# Substitutions in a minibinder against an Activator of HSP90 ATPase

The target is the Activator of HSP90 ATPase from Cellulomonas chitinilytica.

Target sequence: MVELHLVRTYPAPRQLVWDAWTDPDQLAQWWGPRGVSTPRESIELDLRPGGRIRFDMVDDATGARYPNSGTVLEVDPPARLVWSDNGFPDGTGKGTTTVTFTAVADTTTILHVHVVTDLGDTLRADAERGWGSQLDRLADLLAG

Starting binder: SLRESLDALAAHLPARVERRPGRTRYEFDLPGGPTQVFDVDDDEDDEAERDILTKLIWILAGI

Every structure and binding effect described here is computed, not measured.

## Candidate 1: T54I and A61R

Both substitutions lie in the binder's second helix, where T54 touches target R129 and A61 rests against target G87 and F88. Once the pair is adopted, the binder is predicted to bind more tightly, and this becomes the baseline.

I54 contacts both D126 and R129 of the target. R61 forms a salt bridge with target D85 and hydrogen bonds to target T117 and the G93 backbone. Either added packing or added polar contacts could explain the gain.

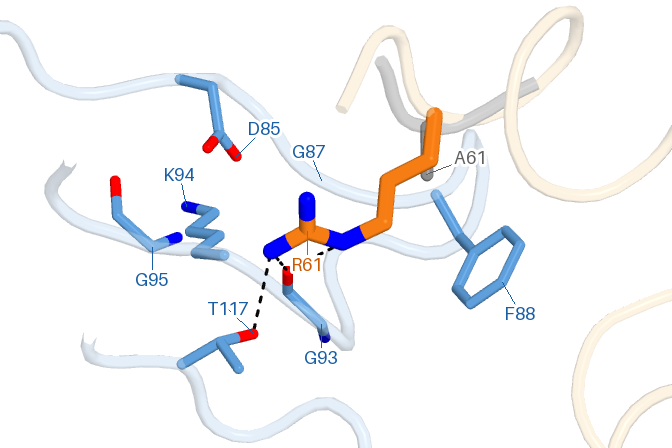
A61R near target D85, G93 and T117, with the old side chain gray, the new one orange and target residues blue. Here and below, any dashes link polar atoms that lie close in one sampled model; a bond that most other predictions lack is treated as absent in the text.

## Candidate 2: H12Y and L30M

Binder H12, in the first helix, touches target F88 and hydrogen bonds to T92, while binder loop residue L30 grazes target Y66. For this pair, the model expects binding to fall.

Y12 trades that hydrogen bond for bonds to the target backbone at D118, L119 and G120, and M30 finds no lasting partner. Extra hydrogen bonds do not guarantee a better prediction.

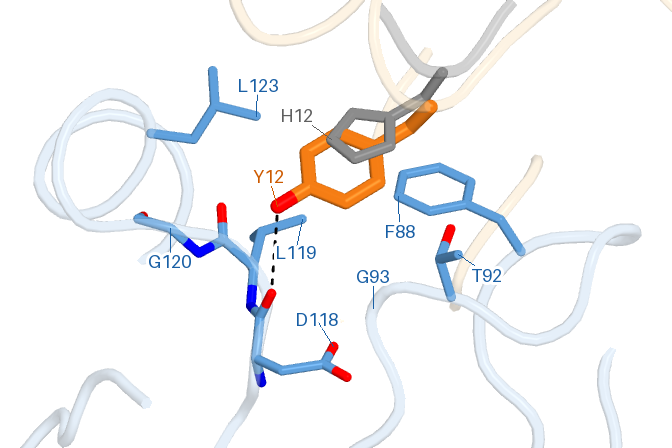
H12Y beside target F88, T92 and D118 to G120.

## Candidate 3: E4M and R61N

Binder E4, in the first helix, only brushes target T122, whereas R61 engages target D85, G93 and T117. Should both substitutions be adopted, the target is predicted to be held about equally tightly, so the baseline stays.

M4 remains peripheral. N61 loses the salt bridge but keeps the hydrogen bond to the target's G93 backbone, suggesting that the charge is dispensable here.

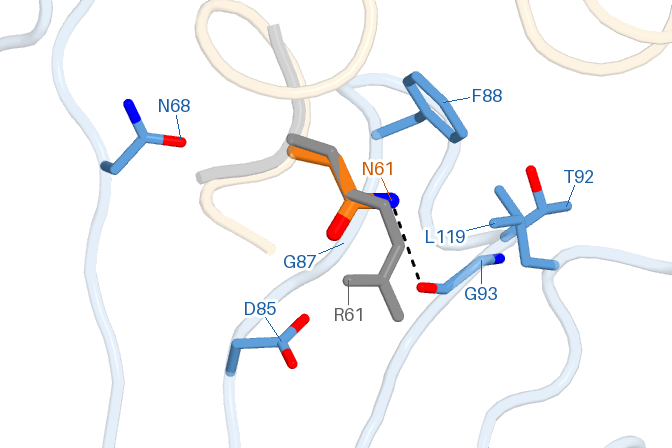
R61N near target D85, F88 and G93.

## Candidate 4: L30F and I54L

Binder L30 makes slight contact with target Y66, and I54 lies against target D126 and R129. Where these substitutions are made, predicted affinity drops sharply.

No reliable binding arrangement emerges. A bulkier loop residue or altered branching at position 54 could disturb the fit, but the two cannot be separated.

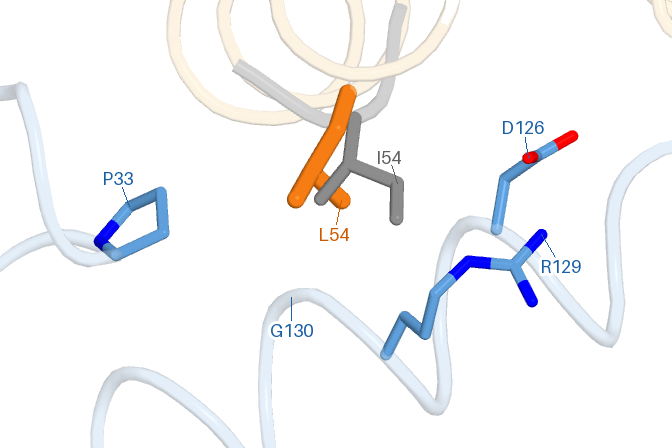
I54L beside target D126 and R129.

## Candidate 5: R50E

Binder R50, in the second helix, forms a salt bridge with target D126 but also sits near the like-charged target R129. Modelling R50E suggests much poorer binding.

E50 loses the bridge and hardly reaches target R129. Placing a carboxylate near target D126 probably costs more than relieving the repulsion between arginines gains.

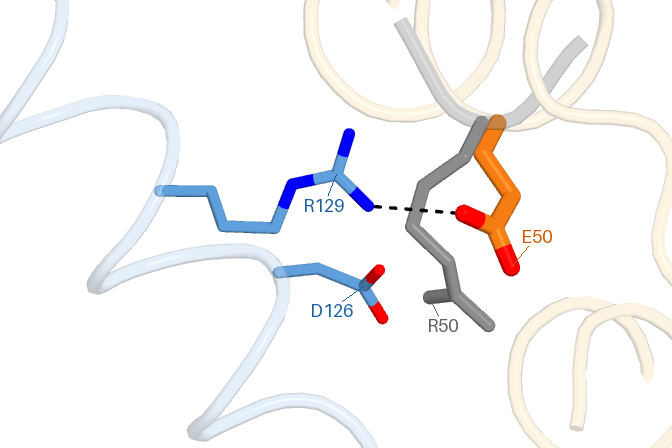
R50E with target D126 and R129.

## Candidate 6: A8M

Binder A8, in the first helix, nestles against target T122 and L123. With A8M adopted, the binder is predicted to bind more loosely.

M8 touches the same two residues, so the contacts do not explain the loss. The space may simply suit a small side chain.

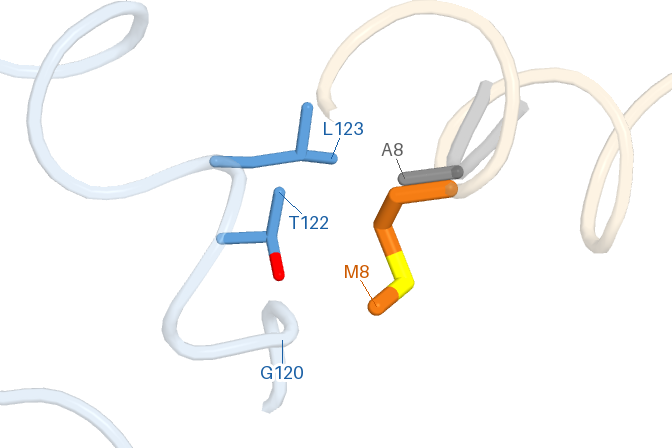
A8M against target T122 and L123.

## Candidate 7: W58S and I59Y

In the binder's second helix, W58 fits among target P33, M57, G130, W131 and Q134, and I59 touches target V36, D59 and Y66. For this pair, the model expects binding to fall steeply.

The binder can no longer be placed with confidence. Serine probably leaves a largely nonpolar pocket empty, and tyrosine may crowd the neighbouring site.

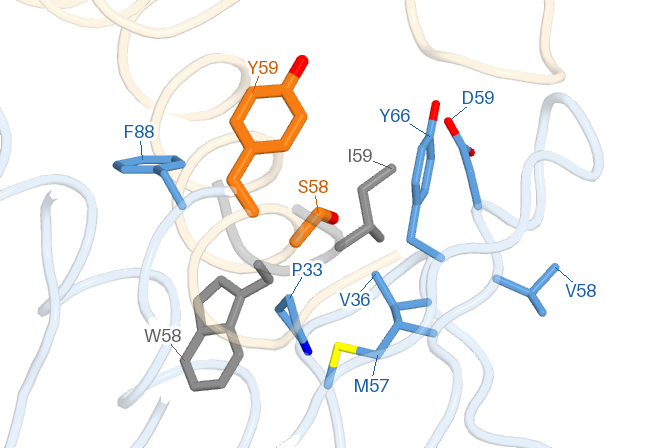
W58S and I59Y laid onto the baseline's pose, near target P33, V36, M57 and Y66.

## Candidate 8: W58F

Binder W58 now changes alone, in its pocket between target P33, M57 and W131. Should W58F be adopted, the target is expected to be held more tightly, and this candidate becomes the baseline.

F58 keeps target P33, G130, W131 and Q134 as neighbours, gives up M57 and gains A127. The smaller ring probably seats more comfortably against the target helix while still filling the pocket.

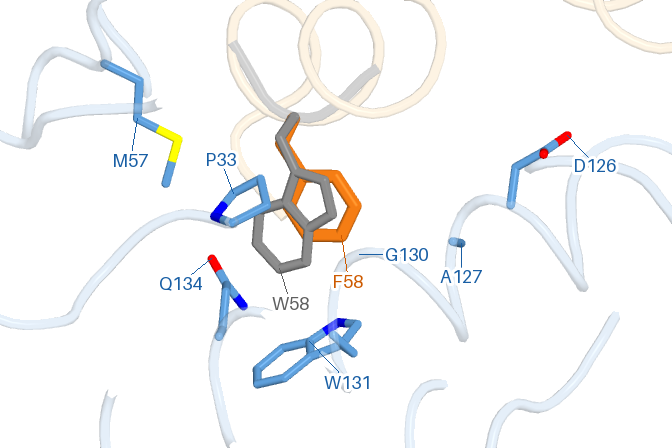
W58F among target P33, A127, G130 and W131.

## Candidate 9: F58W and R61L

Binder F58 occupies the pocket beside target W131, and R61 makes polar contacts with target D85, G93 and T117. Where both are replaced, modelled affinity slips.

W58 hydrogen bonds to target Q134, while L61 reaches target L119 but makes none of arginine's polar bonds. Restoring tryptophan undoes the previous gain and could account for the loss by itself, so leucine's share is uncertain.

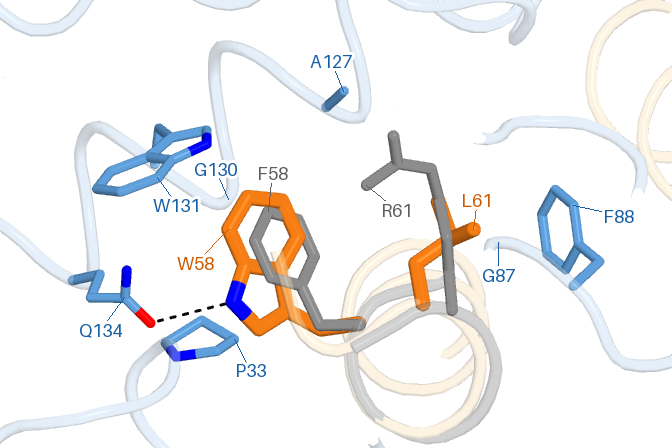
F58W and R61L with target P33, F88, W131 and Q134.

## Candidate 10: E47R and L60I

In the binder's second helix, E47 forms a salt bridge with target R129, and L60 contacts target Y66, F88 and P89. The calculation suggests far poorer binding for this pair.

It yields no dependable complex. Turning a salt bridge into two facing positive charges is a plausible cause, although L60I may contribute.

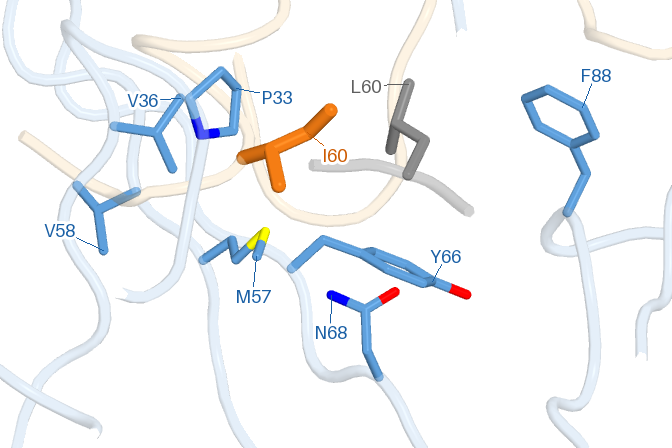
L60I laid onto the baseline's pose, near target Y66, N68 and F88.

## Candidate 11: L53R and I59Q

Binder L53, in the second helix, leans on target D126, and I59 covers target V36 and M57 to D59. Once these substitutions are adopted, the binder is predicted to bind far more loosely.

Again the binding arrangement is uncertain. Both replace hydrocarbon with polar groups, which are costly to bury, and R53 might also be repelled by binder R50.

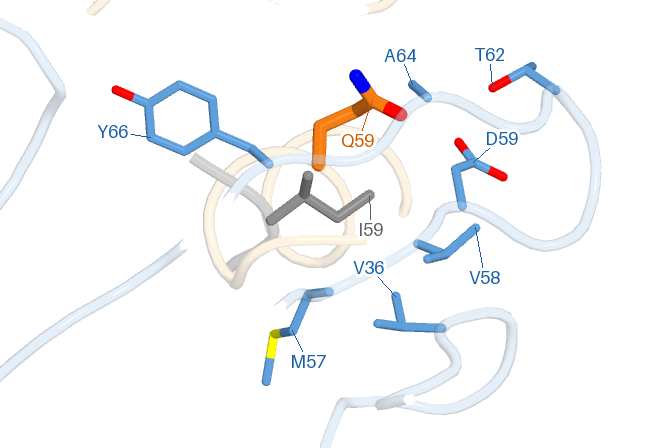
I59Q laid onto the baseline's pose, near target V36, M57 and D59.

## Candidate 12: L60I and I63L

Binder L60 touches target Y66, F88 and P89, and the binder's last residue, I63, touches target W131. For this pair, the model expects binding to hold, and the baseline is kept.

I60 loses target F88, and L63 contacts target A127 instead of W131. This tolerance points toward E47R as the trouble in candidate 10, unless I63L is compensating here.

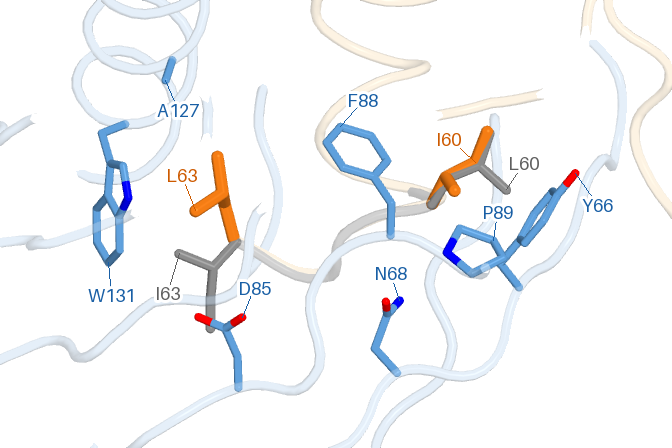
L60I and I63L with target Y66, F88, A127 and W131.

## Candidate 13: D51W and L60A

Binder D51, in the second helix, forms a salt bridge with target R129, and L60 lies against target Y66, F88 and P89. Should both substitutions be adopted, the target is predicted to be held more tightly, giving a new baseline.

W51 spreads over target R34, R129 and S133 and hydrogen bonds to the R34 backbone. A60 still touches target Y66 and F88, while binder L30 and I59 gain contact with Y66. The broad ring may outweigh the lost bridge, or alanine may let the helix settle closer; neither is tested alone.

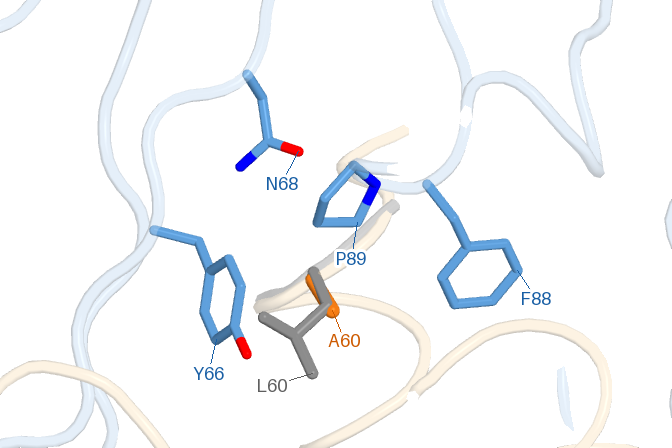
L60A beside target Y66, F88 and P89.

## Candidate 14: R61H

Binder R61 still pairs with target D85 and hydrogen bonds to target G93 and T117. Where R61H is made, predicted affinity is roughly preserved, and arginine stays in the baseline.

H61 rests against target D85, G87 and F88 and keeps the G93 backbone bond. Filling this site with a hydrogen bond donor appears sufficient without a salt bridge.

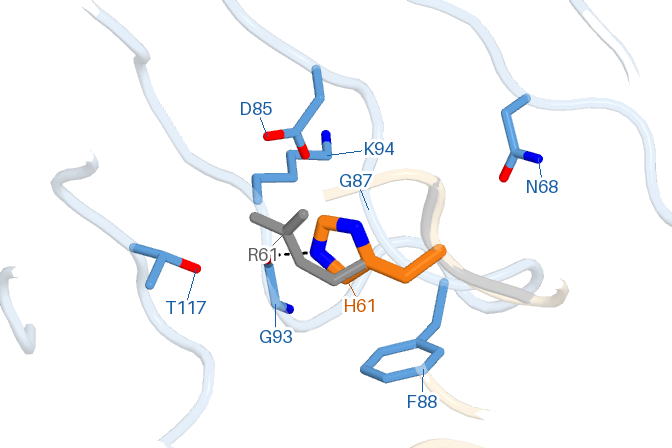
R61H among target D85, G87, F88 and G93.

## Candidate 15: H12Y and L13D

Binder H12 touches target F88 and hydrogen bonds to T92 and the L119 backbone; binder L13, in the following loop, touches target P89. Modelling this pair suggests poorer binding.

Y12 merely skims target K94 and D118, D13 has no stable contact, and binder L9 loses target F88. Weaker coverage around F88 is a likely reason. Both candidates containing H12Y fare worse, though neither isolates it.

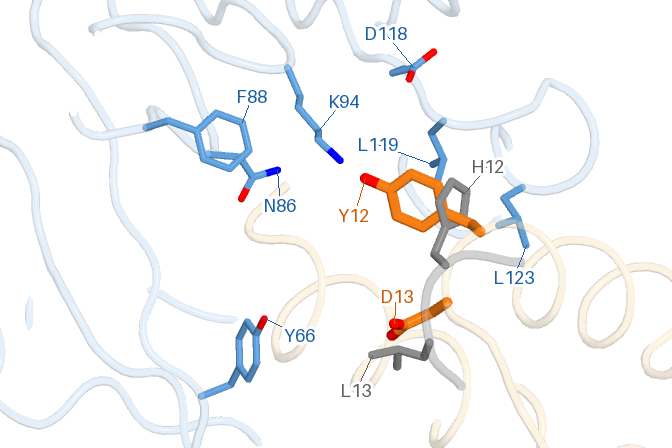
H12Y and L13D near target F88, K94 and D118.

## Candidate 16: A60T and R61F

Binder A60 touches target Y66 and F88, next to R61 and its polar partners. Once both substitutions are adopted, the binder is expected to bind more loosely.

T60 retains only target Y66. F61 reaches target L119, but its ring offers no hydrogen bond donor, which may matter here. Binder I63 also loses target W31, F55 and W83.

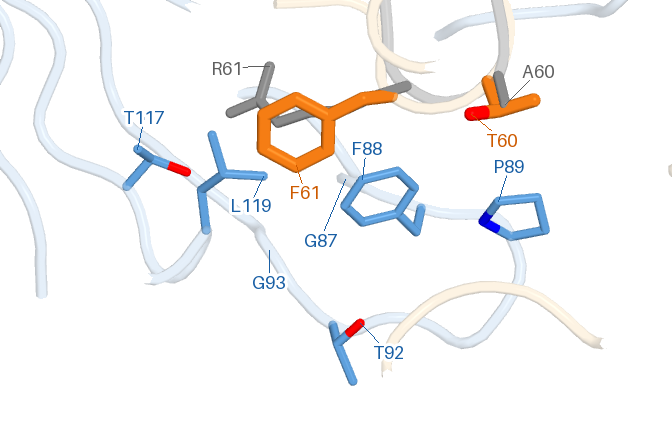
R61F and A60T near target G87, F88, G93 and L119.

## Candidate 17: R61N

This time asparagine alone replaces binder R61, the partner of target D85, G93 and T117. For R61N, the model expects binding to fall sharply.

The binder shifts, N61 makes only glancing contacts and lacks the bond to target G93, and binder L9 and H12 leave target F88. Candidate 3 tolerated asparagine, but alongside E4M and before the changes at 51, 58 and 60. Its effect evidently depends on context, perhaps on whether the short side chain can still reach target G93.

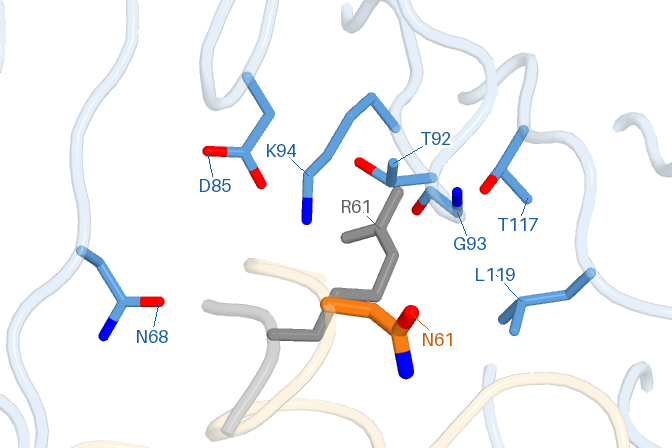
R61N near target D85, G93 and L119.

## What this target wants from a binder

The best design is candidate 13, which carries D51W, T54I, W58F, L60A and R61 from A61R. It has a confidently modelled interface and is predicted to bind far better than the starting binder.

Final binder: SLRESLDALAAHLPARVERRPGRTRYEFDLPGGPTQVFDVDDDEDDEAERWILIKLIFIARGI

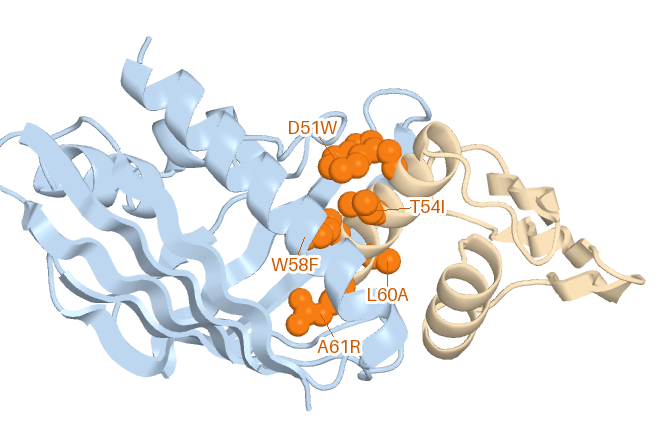
The whole final complex, with the target pale blue, the binder pale orange and side chains that differ from the start as orange spheres.

The binder's second helix carries most of the interface. The predictions favor phenylalanine over tryptophan at 58, beside target P33 and W131, and arginine at 50, opposite target D126. At 61 they favor a donor that reaches the target's G93 backbone, with arginine and histidine comparable.

Evidence from paired substitutions is less direct. It supports glutamate at 47 and tryptophan at 51 near target R129, and aliphatic side chains at 53, 54 and 59. Alanine suits position 60, though larger aliphatic residues can fit. In and just after the first helix, the predictions favor a small residue at 8 and keeping H12 and L13 near target F88 and P89.

The changes to avoid are charge reversal at 50 and probably 47, methionine at 8, and asparagine at 61 in the final design. Serine at 58, polar replacements at 59 and purely nonpolar ones at 61 appear only in pairs predicted to weaken binding, so they also warrant caution.